Designing a minibinder against an Aha1-like domain protein

The target was Activator of Hsp90 ATPase homologue 1/2-like C-terminal domain-containing protein.

Target sequence: MTNALDLTAPVDTLAMEFTREFDAPVEALFRAHADPELVKQWLGPHGLEMEISEWNFTSHGGYRYTHSNDQGTFGFNGTFHTVRDNEFIVQTFEFEGAPDMVNIEYMWFEDLGNGRSRLRGRSICPNTEARDALLSSGMEGGMTEGYEKLDELLKNL

Starting binder sequence: MVSEEEMKRLFRKAAREVRRNRGNSSYRGEEWLAFLTFFPLYRKHGGNDLSEFLRLFKEVIEELR

The predicted pose of the binder on its target:
């Protein structure tokens, strides 16, 4: 399908970059990232329960959530540096199992017309070891599964 | 850190639970969930070398495919 995740990691950078197209208006795609009740439905692969303890989705706000299964609870937190409705988010991201390894995430929400949209992302890792770890972690597969769940969610908005 | 053999044993045990919790779901997200599960376990048992962790992680993941 044309909506496949395309993730790249340019070799002389600390970046991972991706694009994903969606069969939904950009406003719906953005809302699915903004509303914690929607985020809980799609973020992450199957087999995790998500709880959100902080979600201040505004410029200079913050967030914290957990994903959990029978093996444990995995915490994630960050700040929203910039939130521009239907357009753009800059946030930080930290997996609490690997504390102080903080990524800076840039997300552009693009209107493709005809009820379609594109998410473009760039994640800047703190160092090359952190980037290589994420590239080797199966992260792309987790993102793929999450965005497929998002496809289903967006059909019902 | 415990021995590599013991660490991989712990990883294999955790991987079986990850797989059980996913039921008939797609395998694409399984590796990421294992990563999230294994890394804190590695740190809990004295691991502090990211390159070592990634090698052990990949060895276990490939055994389980």
């Amino acid at each position: 399908m044309t909506n496949a995740l395309d993730l790249t990691a340019p070799v002389d950078t600390l970046a991972m970059e991706f694009t994903r197209e969606f069969d939904a208006p950009v406003e719906a795609l953005f809302r699915a990232h903004a509303d914690p009740e929607l985020v809980k439905q799609w973020l992450g692969p199957h087999g995790l329960e998500m709880e959100i303890s902080e979600w201040n989705f505004t410029s200079h706000g913050g967030y914290r959530y957990t994903h959990s299964n029978d093996q444990g609870t995995f915490g994630f937190n960050g700040t929203f540096h910039t939130v521009r409705d239907n357009e753009f988010i800059v946030q930080t991201f930290e997996f609490e199992g690997a504390p102080d390894m903080v990524n800076i995430e840039y997300m552009w929400f693009e209107d493709l017309g005809n009820g379609r949209s594109r998410l473009r992302g760039r994640s800047i890792c703190p160092n090359t070891e952190a980037r290589d770890a994420l590239l080797s972690s199966g992260m792309e597969g987790g993102m793929t599964e999450g965005y497929e769940k998002l496809d289903e969610l967006l059909k019902n908005l | 850190m415990v021995s590599e053999e013991e660490m991989k044993r712990l990883f294999r045990k955790a991987a079986r639970e990850v797989r059980r919790n996913r039921g008939n779901s797609s395998y694409r997200g399984e590796e990421w969930l294992a990563f999230l599960t294994f890394f804190p376990l590695y740190r809990k048992h004295g691991g502090n070398d990211l390159s070592e962790f990634l090698r052990l992680f990949k060895e276990v993941i490939e055994e389980l495919r």

All structures and binding effects described here were computed, and none was measured.

1. The model suggested that A14D, E17Q and N21Y together lowered affinity relative to the parent (the best design so far, here the starting binder). Binder position 17 stopped packing against target Q71, and the tyrosine only grazed target D70. Binder R22 and S26 also lost their bonds to target E145, so the disturbance seemed to spread from helix 1 into the following loop. The parent was retained.

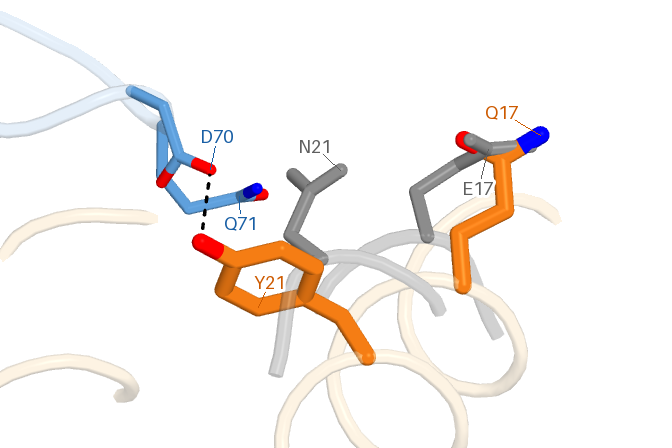
N21Y and E17Q near target D70 and Q71, with the old binder laid onto the new pose, old side chains gray, new ones orange and target residues blue. Throughout, dashed lines are the polar contacts of just the one model drawn; the text follows the consensus of the predictions, so the two can differ.

2. When E17K and V18T were modeled, the complex was stabilized. The lysine still lay against target Q71, and the threonine joined it where valine had made no lasting contact. Binder N21 gained a hydrogen bond to target D70, and binder W32 a backbone hydrogen bond to target S137. A positive charge plausibly suited the neighborhood of acidic D70, although neither mutation was tested alone. Both were carried forward.

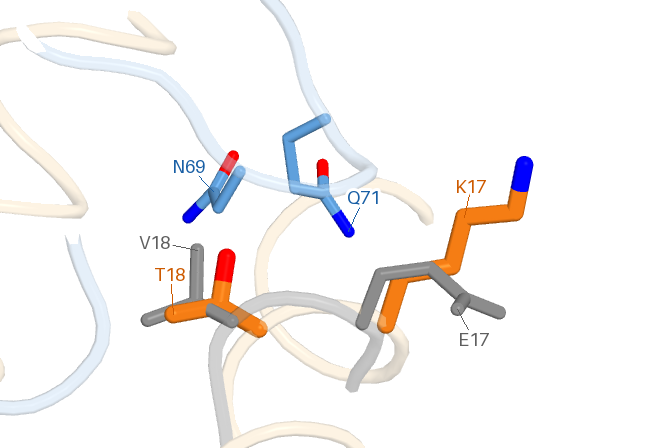
E17K and V18T beside target N69 and Q71.

3. The binder was changed by L36K, and predicted binding was severely impaired. The leucine, in helix 2, had nestled against target F74, F76 and F95. The variant could not be placed reliably, so its contacts were unknown, but burying a charge among three aromatic rings would probably be costly. The mutation was discarded.

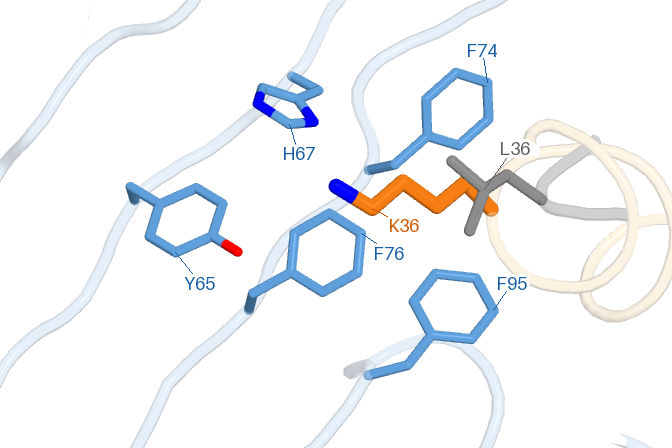
L36K laid onto the parent's pose, among target Y65, H67, F74, F76 and F95.

4. The model indicated that P40N left affinity higher than before. The proline had touched target F95, whereas the asparagine leaned on target F74. Binder F39 picked up contact with F95, and binder T18 hydrogen-bonded to target Q71. Removing a proline, which cannot donate a backbone hydrogen bond, may have let helix 2 settle better. This variant became the parent.

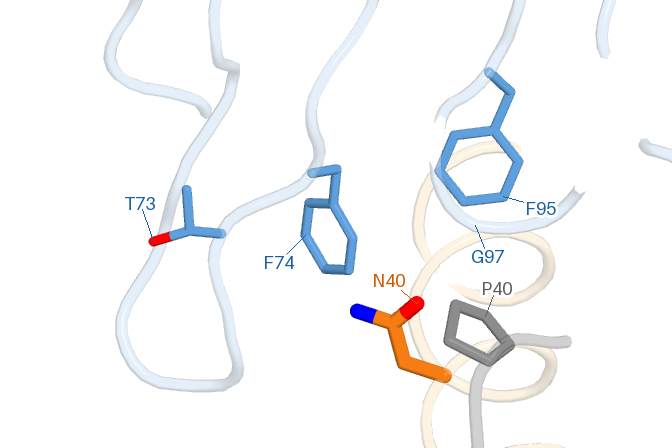
P40N with target T73, F74, F95 and G97.

5. When F39Q and F57V were modeled, the complex was strongly destabilized. The glutamine stayed against target F95 and G97 and added a hydrogen bond to the G97 backbone, but lost target A98. In helix 3, valine fell short of target S137, which the phenylalanine had reached. Lost packing was a plausible cause, though the paired change could not show which ring mattered. Neither mutation was kept.

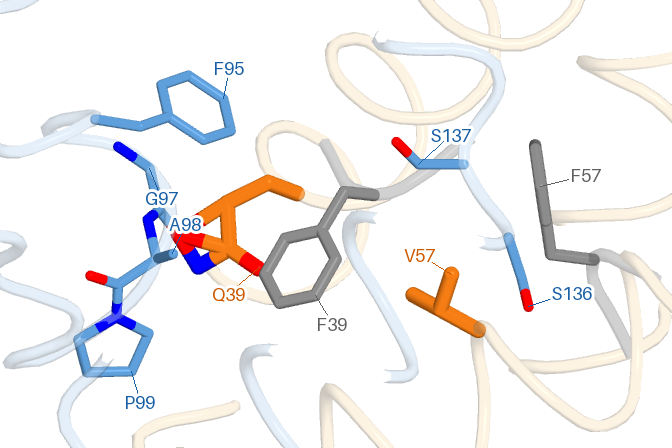
F39Q and F57V with target F95, G97, A98 and S137.

6. The binder received L36Y and F57H, and a large impairment of binding was predicted. The tyrosine met the same three target phenylalanines as leucine, while the histidine only brushed target S136 and S137. Binder W32 lost target F76 and gained G138 and G142. A bulkier, more polar residue may have fitted the aromatic patch poorly, or weaker packing at binder position 57 may have been responsible. The parent stood.

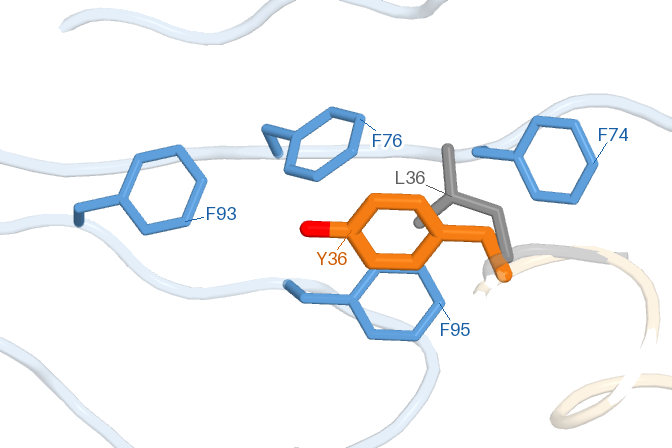
L36Y among target F74, F76, F93 and F95.

7. According to the model, N21Y and L50Y left affinity far lower. Tyrosine at binder position 21 gave up the hydrogen bond to target D70 and found no replacement, suggesting that a small donor suited that carboxylate better. Tyrosine at position 50, in helix 3, kept target A133 but lost E129. The pair was rejected.

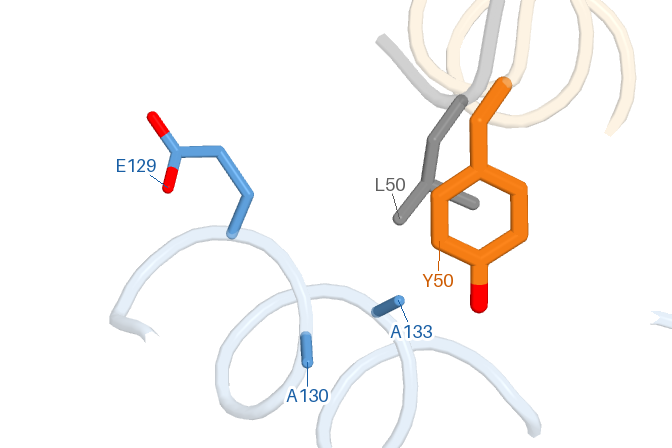
L50Y beside target E129, A130 and A133.

8. Modeling K17R, S26F and R28A gave a less stable complex. The new arginine preserved the salt bridge to target D70. In the loop, however, phenylalanine lost the parent serine's hydrogen bond to target E145, and alanine could not pair with target E148. Binder N21 and R22 also lost their bonds to the target. Thinning this polar network may have explained the result, and the parent was unchanged.

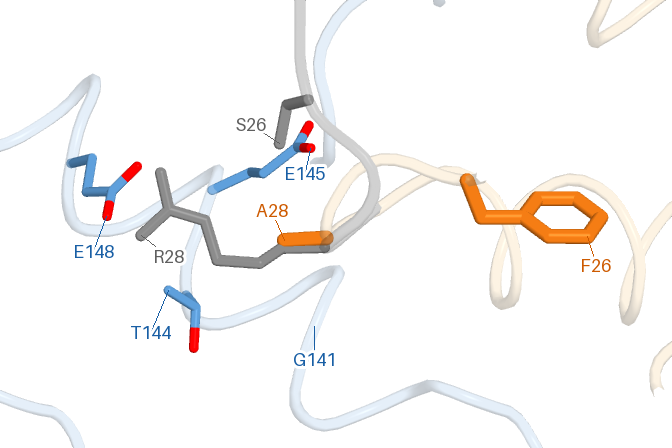
R28A and S26F with target G141, T144, E145 and E148.

9. The binder was changed by E31Q and F39A, and predicted binding was enhanced. The glutamate, in helix 2, had hardly reached the target; neutral glutamine rested against target S137 and G138 and hydrogen-bonded to the S136 backbone, as an amide donor can. The alanine still touched target F95, and binder N40 gained a hydrogen bond to the target T73 backbone. The ring at position 39 thus appeared dispensable, casting suspicion on F57V in trial 5. Both mutations were adopted.

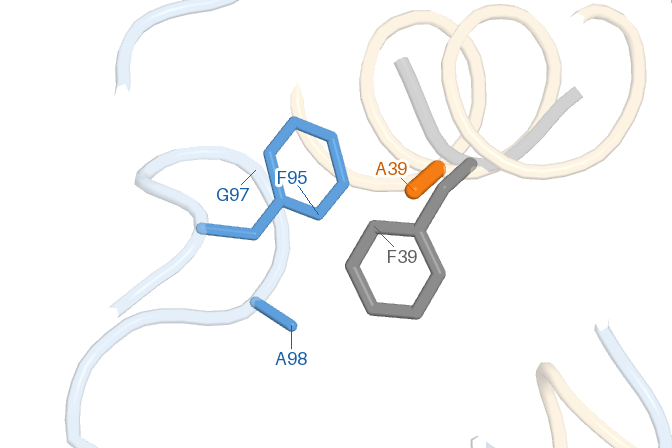
F39A beside target F95, G97 and A98.

10. The model suggested that N40Q left affinity about where it was. Both amides hydrogen-bonded to the backbone of target T73 and lay against target F74, so the site apparently accepted the extra methylene without profiting from it. The parent kept asparagine.

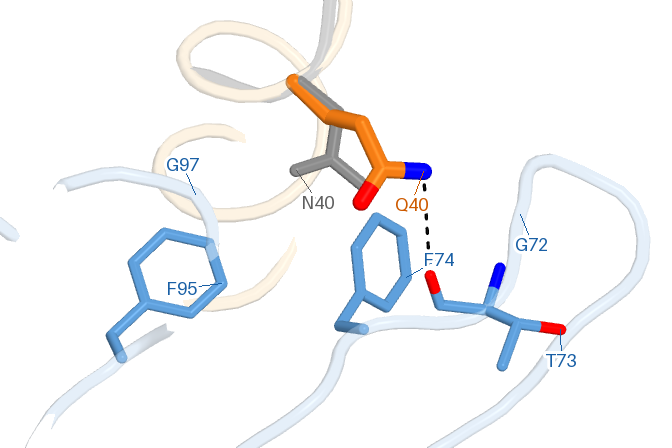
N40Q with target G72, T73, F74, F95 and G97.

11. When S51A was modeled, the complex was essentially unaffected. The serine, in helix 3, had hydrogen-bonded to target E129 through both backbone and side chain, whereas alanine made only marginal contact. Those bonds may have been worth little because water competes for such partners. The mutation was not taken up.

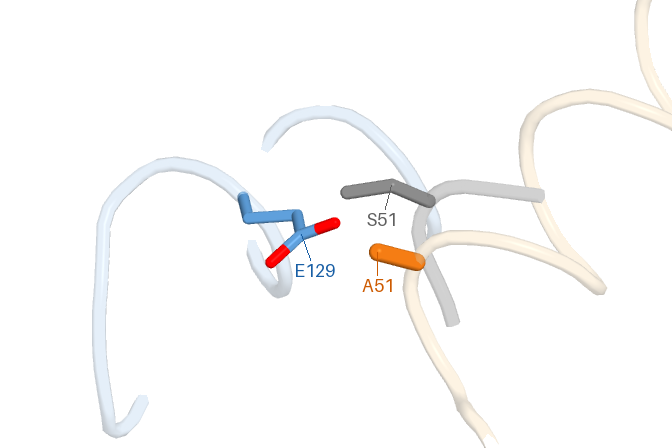
S51A next to target E129.

12. The mutations G29F and L50Y impaired predicted binding. At the start of helix 2, phenylalanine pressed against target P45 and E145 but lacked glycine's backbone hydrogen bond to E145. Nearby, binder R22, R28 and W32 each lost a contact, perhaps through crowding. The tyrosine exchanged target E129 and A133 for A98, M101 and A130. The new contacts evidently did not compensate, and the parent was retained.

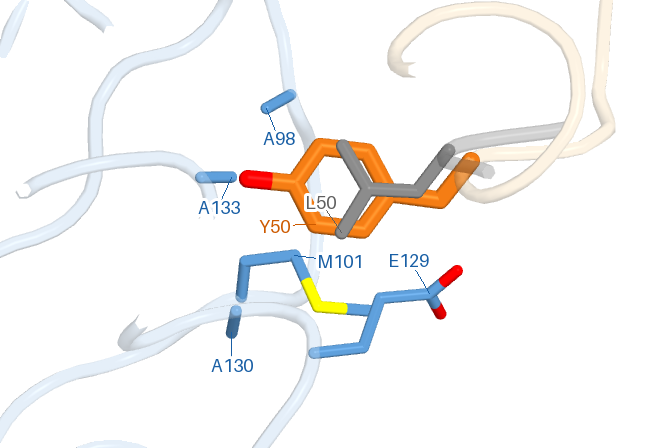
L50Y with target A98, M101, E129, A130 and A133.

13. The model put affinity with R28L and Q31N far below the parent's. The arginine had contacted target G141, T144 and E145 and formed a salt bridge with E148; leucine held none of these. Asparagine, one methylene shorter than glutamine, lost the hydrogen bond to target S136, probably for lack of reach. Either loss could have contributed, and both mutations were dropped.

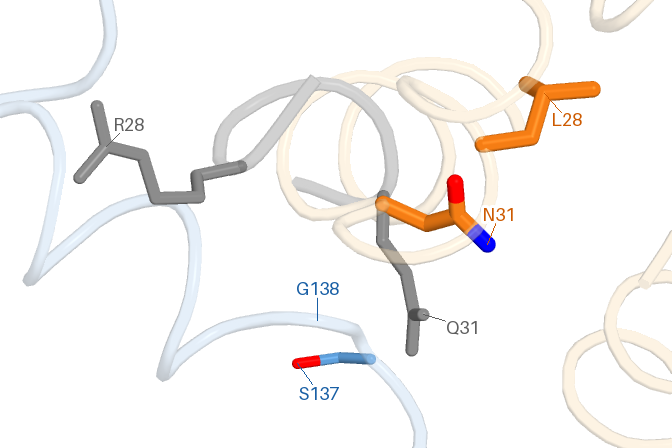
R28L and Q31N near target S137 and G138, with the old binder laid onto the new pose.

14. When W32S, L50Y and S51N were modeled, the complex was greatly destabilized. The tryptophan, in helix 2, had spanned target P45, F76, S137, G138 and M139, while serine preserved only the backbone hydrogen bond to S137. The tyrosine shifted as in trial 12, and the asparagine lost the bonds to target E129. Removing the broad indole ring was a likely cause, but L50Y had also appeared in other weakened variants. None was kept.

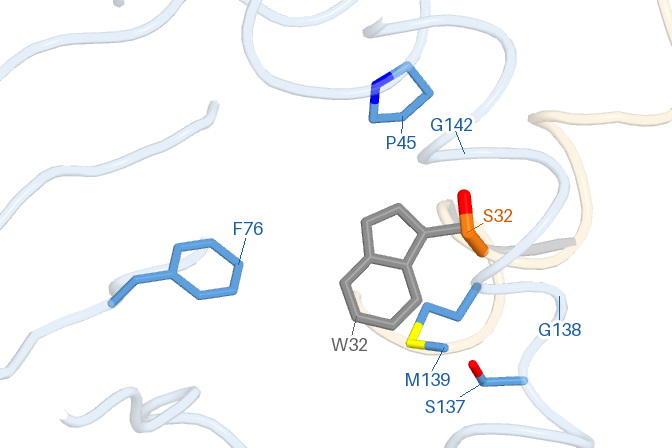
W32S with target P45, F76, S137, G138, M139 and G142.

15. The binder was changed by R28P and L54V, and enhanced binding was predicted. Proline sat against target G141 and E145 without the salt bridge to E148, which therefore seemed inessential. Valine kept target A133 but lost D132, and binder W32 gained target G142. Unlike the alanine and leucine tried at position 28, proline may have stiffened the loop entering helix 2, although its effect was not isolated. Both mutations entered the parent.

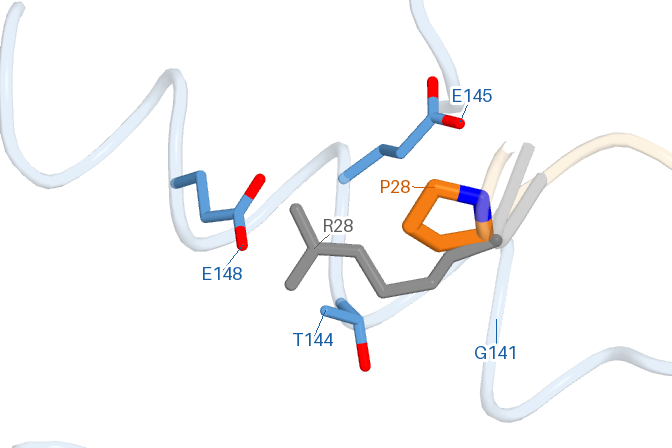
R28P with target G141, T144, E145 and E148.

16. The model suggested that R19L and T37V left affinity roughly unchanged. Binder position 19 had no persistent target contact with either side chain. The valine kept target Q71 and added F74, a gain possibly offset as binder N21 lost its hydrogen bond to target D70 and binder R22 its salt bridge to target E145. The parent stood.

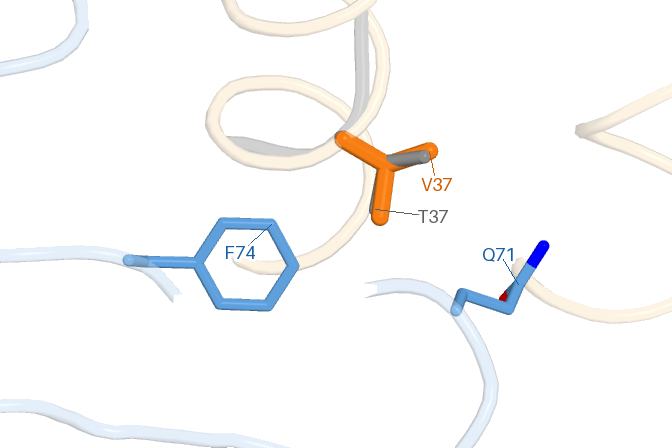
T37V beside target Q71 and F74.

17. When G29A, L33I and S51A were modeled, the complex was stabilized. Binder A29 packed against target P45 and E145 while keeping the backbone hydrogen bond that phenylalanine had lost. Isoleucine contacted target P45 and L48 as leucine had, and binder A51 kept a backbone hydrogen bond to target E129. Since S51A alone had been neutral in an earlier parent, the gain plausibly came from helix 2, though positions 29 and 33 were not separated. All three were carried forward.

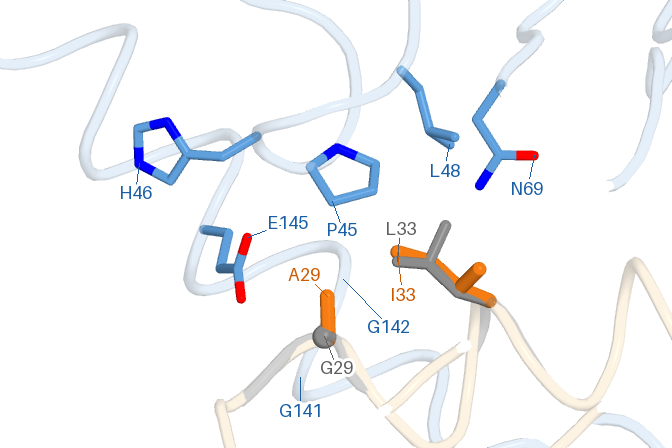
G29A and L33I with target P45, H46, L48 and E145.

Trial 17 gave the best design overall, predicted to bind far better than the start. It carried E17K, V18T, R28P, G29A, E31Q, L33I, F39A, P40N, S51A and L54V.

Final binder sequence: MVSEEEMKRLFRKAARKTRRNRGNSSYPAEQWIAFLTFANLYRKHGGNDLAEFVRLFKEVIEELR

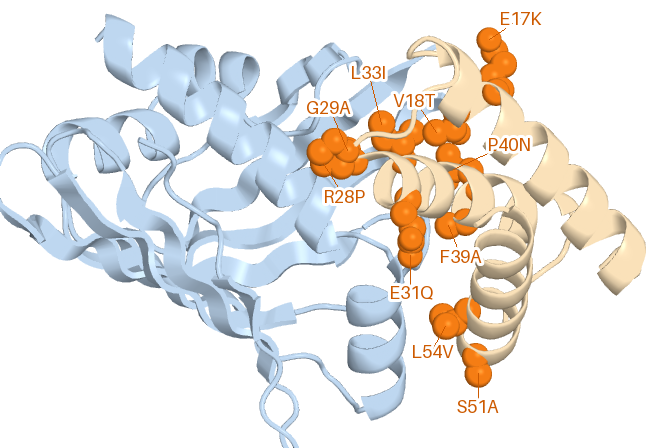
The final complex, with the target pale blue, the binder pale orange and side chains that differ from the start as orange spheres.

The predictions favored a hydrophobic center on binder helix 2: leucine at position 36 against target F74, F76 and F95, and tryptophan at 32 reaching from target P45 to M139. Around it, they favored proline at binder position 28, alanine at 29 and 39, an aliphatic residue at 33, and amides that reached the target backbone, namely glutamine at 31 and asparagine or glutamine at 40. On the flanks, polar binder residues K17, T18 and N21 suited target D70 and Q71, binder R22 paired with target E145, and binder L50, V54 and F57 supplied nonpolar packing from helix 3.

The clearest things to avoid were lysine at binder position 36 and proline at 40, each compared in a single mutation. Less certainly, because the mutations came in groups, the predictions disfavored aromatic residues at 21, 26, 29, 36 and 50, and smaller side chains at 31, 32 and 57.